User: A leucine on a strand of the bacterial 3-deoxy-D-manno-octulosonate 8-phosphate phosphatase KdsC offers both its backbone and its side chain to a 76-residue minibinder. How is the interface built around it?

Target: MQNRIEKAKKIKVLILDVDGVLTDGKLFFDEQGKEYKSFNVQDGLGIKLLQKAGIQVAVISGRASKPVALRMEMLGINLVYLGQADKGHAFKEIITKVGCTPEQAAHVGDDLIDLPVLIQVGLAVAVRNASEFILPYVDWQTQLVGGQGAVREVCDFILQAQGKMDGLVETYKKI

Starting binder: DENDEVIMTAEFDEDDPQDRRDLPDFLEAMKIIPGSEDEEYNLDEPSFEINGEDKYVVARLEGGIWTVRLYRRRHQ

In silico complex, binder last:
């Protein structure tokens, strides 16, 4: 809608959940309880494009694990809060560190644990696979599923709303 | 220390079986920071550091929760 475009123009930080958002929400364990995660490469580029455009990217997850730590390092994400039982506290720290208002933050979530952040941000987004019970509290639901391009869809939307996508595309046309 | 950027904060609940399994692997993953290859730590102690050249990790156990923070040094 036009309202979500106006909200996206204000965004200085995109705050992402991991499970069900950067991943498809499946859990993979071996017999020793070692956890594996699958991430989408197009989401990775979307995140890098936001960073190039001066929009910060942050992560809040209720879990902490090795695959997530490695992925955050690969993507150069420096606002990372893992194992957070209370996502609201991490959100306040992110806003303070970025030096922005809650209205200048966007959040992508998939379930009830994301509500403390979703209800505060300027642009609240649910992935396609999100719990129906968070939908009344978001501005938009993605067409793509978490781990299958939903985050890329949000990155592209923000970049387009801010008029920054065309310039980025031109840099990739260079020979 | 007090002015260094905190890049990552992770919490592990000592009473959560999954967190107990994940914490050692997470700490080993932190050894990807340059200069930390020979660093040692002891989970029987309630606080320790893993030092690298540009970054370092501080781990602390308080109230049954391990908090692990990755810092970037502001002034080398």
């Amino acid at each position: 809608m036009q309202n979500r475009i106006e909200k996206a123009k204000k965004i200085k930080v995109l705050i992402l959940d991991v499970d069900g958002v950067l991943t498809d929400g499946k859990l993979f364990f071996d017999e020793q309880g070692k956890e594996y995660k699958s991430f989408n490469v197009q989401d990775g580029l979307g995140i890098k494009l936001l960073q190039k455009a001066g929009i910060q990217v942050a992560v809040i997850s209720g879990r902490a694990s090795k695959p997530v730590a490695l992925r955050m390092e690969m993507l150069g994400i420096n606002l990372v809060y893992l194992g957070q039982a209370d996502k609201g506290h991490a959100f306040k720290e992110i806003i303070t560190k970025v030096g922005c208002t809650p209205e200048q933050a966007a959040h992508v979530g998939d379930d009830l644990i994301d509500l403390p952040v979703l209800i505060q941000v300027g642009l609240a987004v649910a992935v396609r696979n999100a719990s129906e019970f968070i939908l009344p509290y978001v501005d938009w639901q993605t067409q793509l599923v978490g781990g299958q391009g939903a985050v890329r869809e949000v990155c592209d939307f923000i970049l387009q709303a801010q008029g920054k996508m065309d310039g980025l595309v031109e840099t990739y046309k260079k020979i | 220390d007090e002015n260094d950027e905190v890049i990552m904060t992770a919490e592990f609940d000592e009473d959560d079986p999954q967190d107990r399994r994940d914490l050692p692997d997470f700490l080993e993953a932190m050894k990807i920071i340059p200069g930390s290859e020979d660093e040692e730590y002891n989970l029987d102690e309630p606080s320790f550091e893993i030092n690298g050249e540009d970054k370092y990790v501080v781990a602390r156990l308080e109230g049954g929760i391990w908090t692990v923070r990755l810092y970037r040094r502001r002034h080398q």

Reply: That leucine is Leu82. The binder's first strand pairs with the backbone of target Val80 and Leu82, while binder Met8 and Phe26 rest against the leucine. The binder's first helix lies along the target from Arg63 to Leu70. All structures and effects on binding here come from computed predictions, not measurements. Each trial alters the template, meaning the best design so far.

User: What does E11P/R21N do?

Reply: It is predicted to bind far worse. Binder Glu11 has a backbone hydrogen bond with target Leu82, and binder Arg21 only grazes the target. The variant cannot be placed reliably. Proline lacks an amide hydrogen and may disrupt strand pairing, though neither change is tested alone.

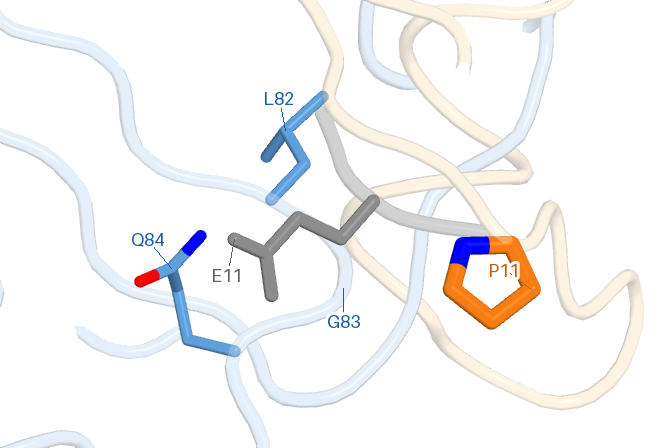
E11P overlaid on the template's pose, with the old side chain gray, the new one orange, and target Leu82, Gly83 and Gln84 blue. The close-ups each come from a single predicted structure, whose polar contacts are dashed; a bond that most other predictions lack is treated as absent in the text.

User: And I7A/F12I?

Reply: It scores below the template. On the binder's first strand, Ala7 still meets target Asn78 and Val80, and Ile12 still meets target Ala64. Binder Arg72 even gains a hydrogen bond to Asn78. The smaller side chains may bury less surface, but the contacts leave the drop unexplained.

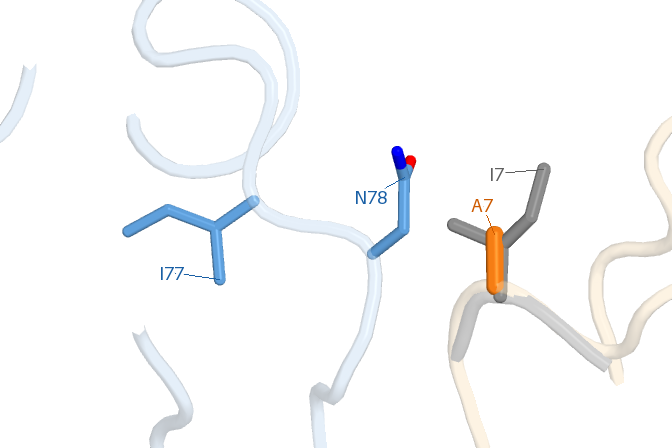
I7A beside target Ile77 and Asn78.

User: What about F12W/R72L?

Reply: Predicted affinity is lower. Binder Trp12 lies against target Ala64 as the phenylalanine does, while binder position 72 loses a faint touch on target Asn78. Position 12 may suit phenylalanine's shape, but both replacements come with a second change.

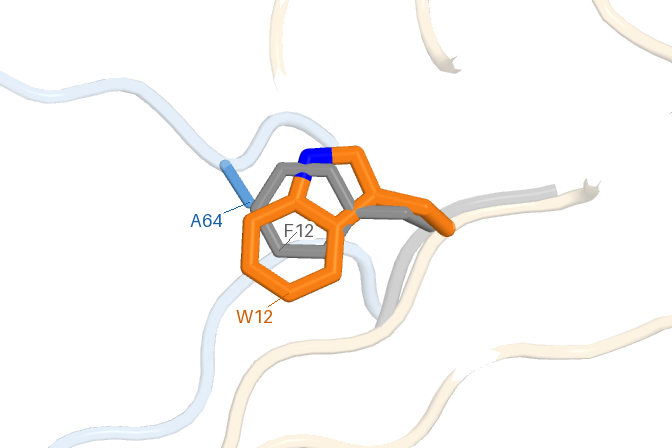
F12W beside target Ala64.

User: How does V6A/T9I fare?

Reply: It scores about level with the template, which stays. Binder position 6 keeps its backbone hydrogen bond to target Lys97, and position 9 still pairs with target Val80 and Leu82 and leans on Tyr81. Reliance on the backbone probably explains the tolerance.

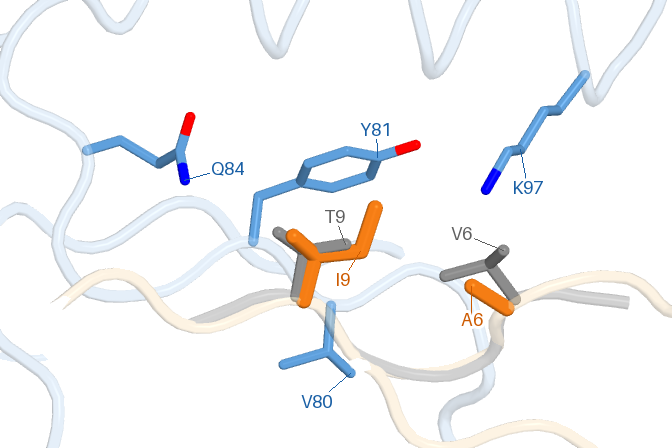
V6A/T9I with target Val80, Tyr81, Gln84 and Lys97.

User: And A10V/F12Q?

Reply: It is strongly disfavored by the calculation. Binder Ala10 only brushes target Leu82, whereas Val10 presses on it, and binder Met8 loses its contact there. Binder Gln12 hardly reaches target Ala64, and binder Gln18 leaves target Phe29. Either crowding at position 10 or losing the aromatic ring could be responsible.

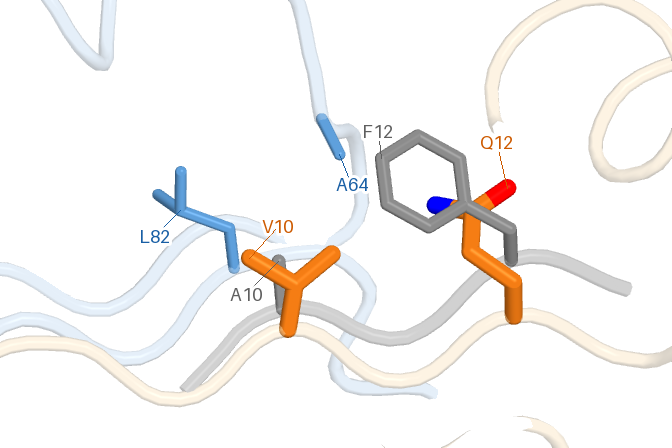
A10V/F12Q with target Ala64 and Leu82.

User: What happens with D22E/D25A?

Reply: It is expected to reduce affinity. On the binder helix, Asp22 forms a salt bridge with target Arg63. The longer Glu22 meets target Ser65 instead, while staying near the like charge of Glu35. Binder Ala25 gives up most of the contact with target Lys66. Either loss could matter.

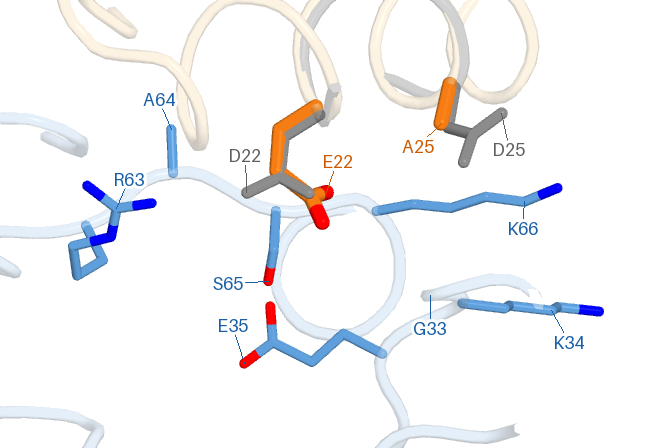
D22E/D25A among target Gly33, Lys34, Glu35 and Arg63 through Lys66.

User: And F26H/K55Y?

Reply: Predicted affinity is far lower. In the template, binder Phe26 nestles against target Ser65, Ala69 and Leu82, and binder Lys55 forms a salt bridge with target Glu73. The variant has no dependable pose. Polar histidine may suit that largely nonpolar patch poorly, but the lysine's charge disappears too.

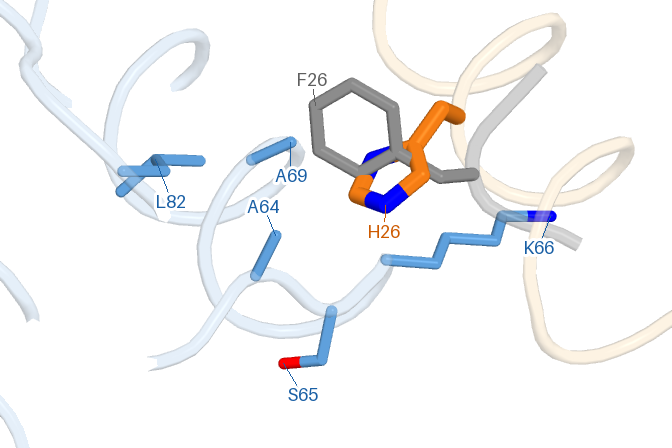
F26H with target Ala64, Ser65, Lys66, Ala69 and Leu82.

User: What about A10V/D25E?

Reply: It scores far below the template. Binder Val10 again contacts target Leu82 as binder Met8 loses it, suggesting that the branched side chain wedges the surfaces apart. Binder Glu25 finds no lasting partner, and binder Gln18 and Phe26 lose target Phe29 and Ser65, respectively.

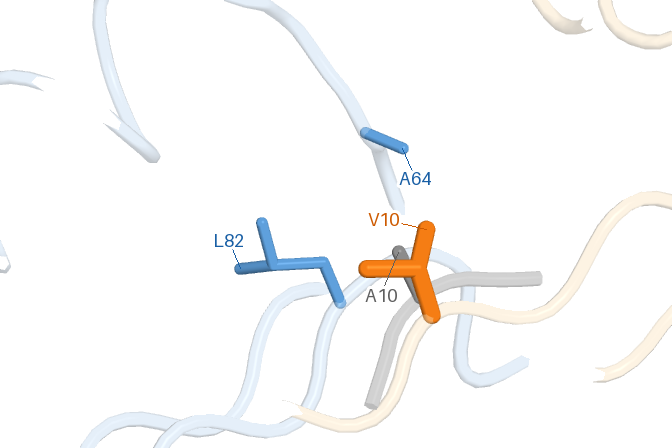
A10V beside target Ala64 and Leu82.

User: And I7L/D25E?

Reply: It is predicted to bind far better and becomes the template. Binder Leu7 stays against target Asn78 but drops the backbone bond to Val80, and binder Glu25 just skims target Lys34 and Lys66. Along the binder helix, Gln18 switches from target Phe29 to Arg63, Glu28 reaches target Lys66, and Ala29 gains target Leu70. A better-seated helix may explain the gain, though neither change can take sole credit. Since D25E is tolerated here, Val10 looks like the previous trial's problem.

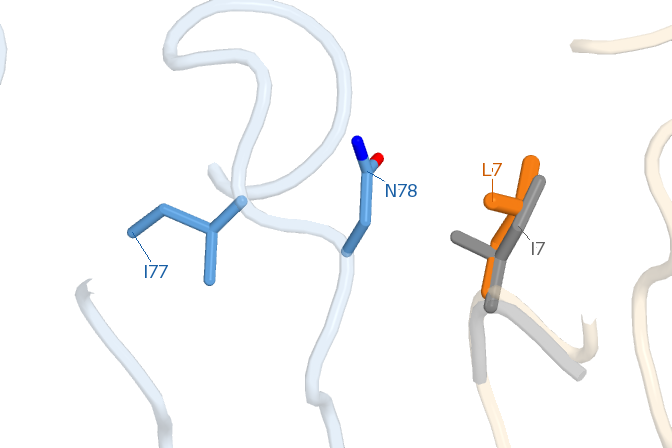
I7L beside target Ile77 and Asn78.

User: What does E11D/P34V do?

Reply: It is expected to enhance affinity, and both changes are carried forward. Binder Asp11 keeps the backbone bond to target Leu82 and adds contact with Gly83. Binder position 34 has no stable target contact before or after. Elsewhere, binder Asp16 and Asp19 gain salt bridges to target Arg63, while binder Glu28 leaves target Lys66. Surrounding the arginine with carboxylates plausibly helps, whichever change brings it about.

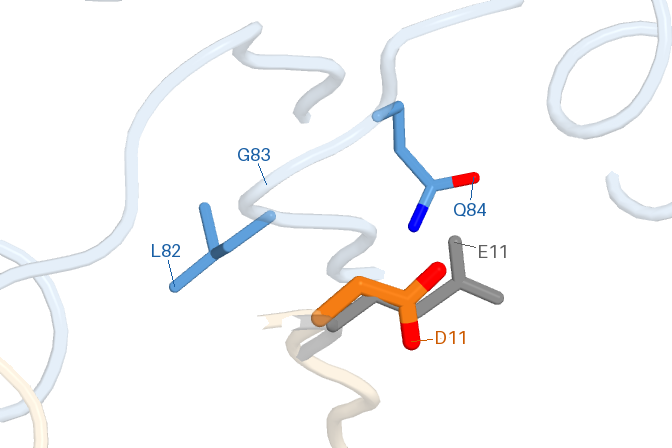
E11D with target Leu82, Gly83 and Gln84.

User: How about E5Q/A10S?

Reply: It is predicted to bind much worse than the new template. Binder position 5 grazes target Asn78 either way, but binder Ser10 presses on target Leu82 and the pose moves. Binder Met8, Asp11 and Asp16 lose target Leu82, Gly83 and Arg63, respectively. Even an added hydroxyl may be too much at position 10.

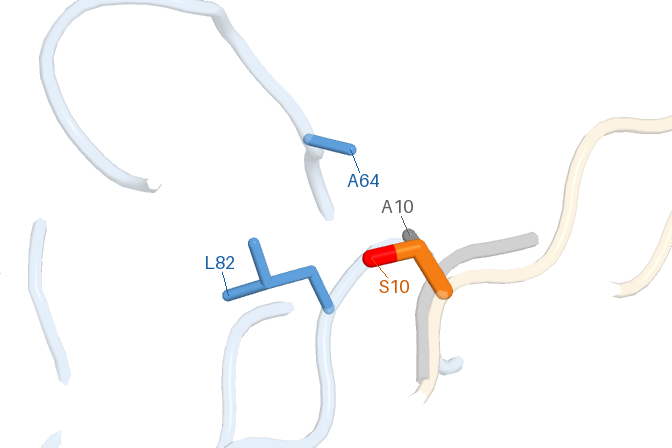
A10S beside target Ala64 and Leu82.

User: And L7S/K55N?

Reply: Predicted affinity is essentially unchanged, so the template stays. Binder Ser7 touches target Asn78 and restores the backbone bond to Val80. Binder Asn55 loses the salt bridge to target Glu73, so either that bridge is dispensable or the two effects cancel.

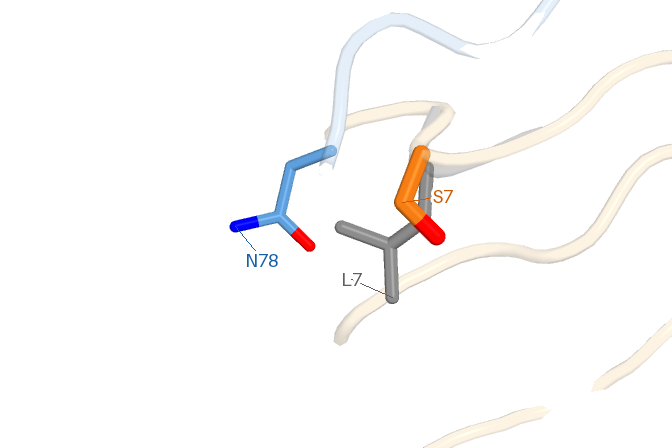
L7S beside target Asn78.

User: What about L7N/A10W?

Reply: The calculation strongly disfavors it. Binder Leu7 sits on target Asn78 and binder Ala10 lies close to target Ala64 and Leu82, but the variant's placement is too uncertain to give new contacts. Since position 7 accepts polar serine, the bulky tryptophan is the likelier cause.

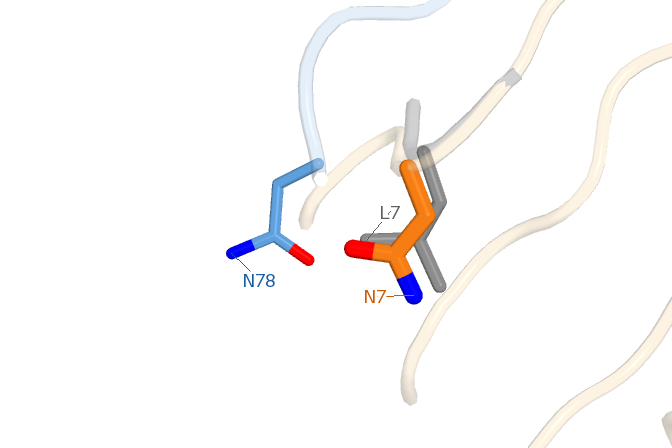
L7N beside target Asn78.

User: And Q18L/E25D?

Reply: It scores on a par with the template and is not kept. Binder Leu18 lies against target Arg63 as the glutamine does. Binder Asp25 retains the contact that Glu25 now makes with target Lys66 and adds a salt bridge to target Lys34. Meanwhile, binder Arg21 approaches target Arg63, and their repulsion may offset any gain.

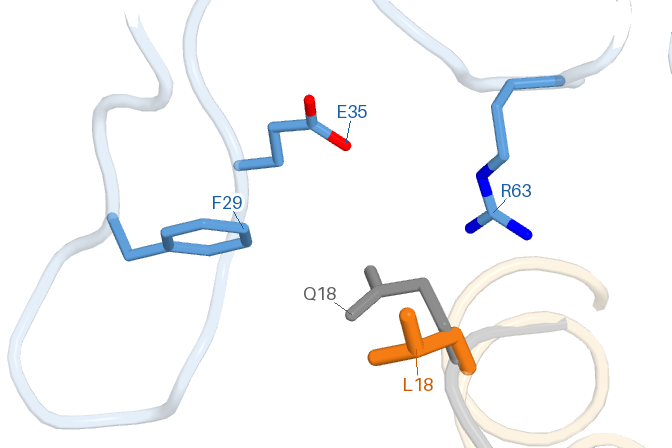
Q18L with target Phe29, Glu35 and Arg63.

User: How does D11K/S36A fare?

Reply: It is predicted to bind about equally well, and the template stands. Binder Lys11 loses target Gly83 but keeps the backbone bond to Leu82, which seems to matter more than charge here. Binder loop position 36 still has no settled contact, and binder Glu25 gains one with target Lys34.

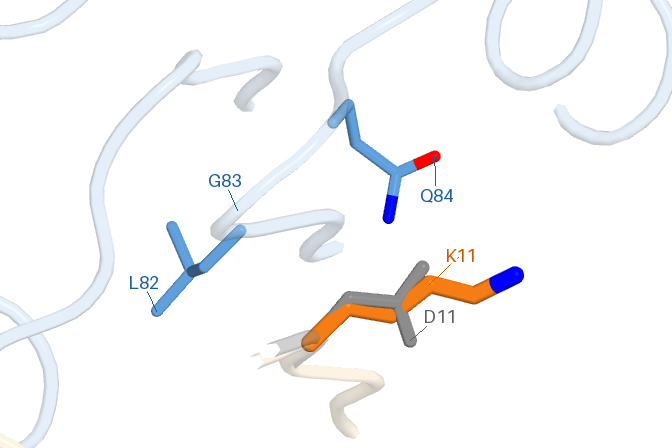
D11K with target Leu82, Gly83 and Gln84.

User: And L7K/F26W?

Reply: It scores far below the template. Binder Lys7 keeps target Asn78, adding a salt bridge to Glu73 and a backbone bond to Val80. Binder Trp26 keeps the phenylalanine's neighbors. However, binder Met8 trades target Leu82 for Met72 and Glu73, and binder Asp11 and Asp16 lose target Gly83 and Arg63. The larger ring may displace Met8, though its effect is not isolated.

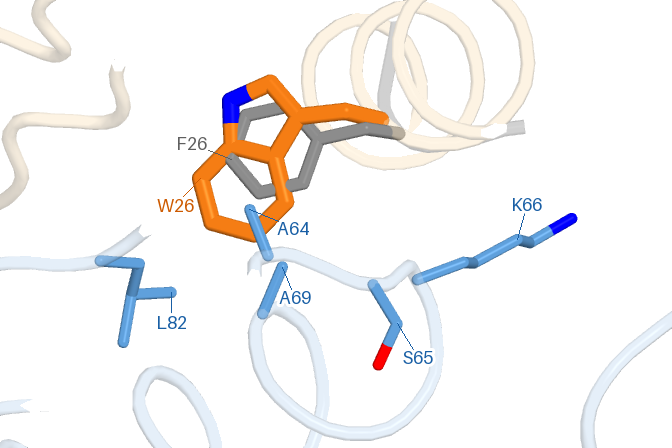
F26W with target Ala64, Ser65, Lys66, Ala69 and Leu82.

User: Which design is best overall?

Reply: The one carrying I7L/E11D/D25E/P34V, which has a confidently modelled interface and is predicted to bind far better than the start.

Final binder: DENDEVLMTADFDEDDPQDRRDLPEFLEAMKIIVGSEDEEYNLDEPSFEINGEDKYVVARLEGGIWTVRLYRRRHQ

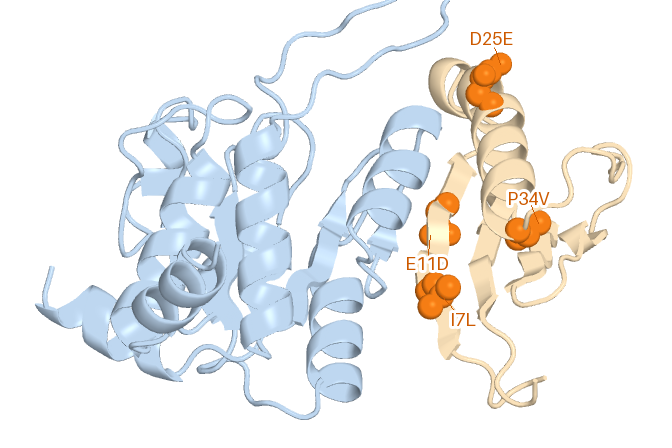
The final complex, with the target pale blue, the binder pale orange and side chains that differ from the start as orange spheres.

User: What does this target want from a binder?

Reply: The predictions favor a strand whose positions 9 and 11 pair with the backbone of target Val80 and Leu82. Their side chains can vary, though proline at 11 is best avoided. Beside it, they favor a closely fitted nonpolar group on the binder: Met8 and Phe26 against target Ala69 and Leu82, Phe12 on target Ala64, and a small Ala10. Binder Asp16, Asp19 and Asp22 supply negative charge around target Arg63, while binder Ala29, Ile32 and Ile33 cover target Leu70. The best design has Leu7 and Glu25, but serine and aspartate, respectively, appear in variants that score similarly.

Every variant that enlarges binder Ala10, replaces Phe12 or Phe26, or lengthens Asp22 is disfavored. Because the changes come in pairs, these warnings are inferences, best supported at position 10.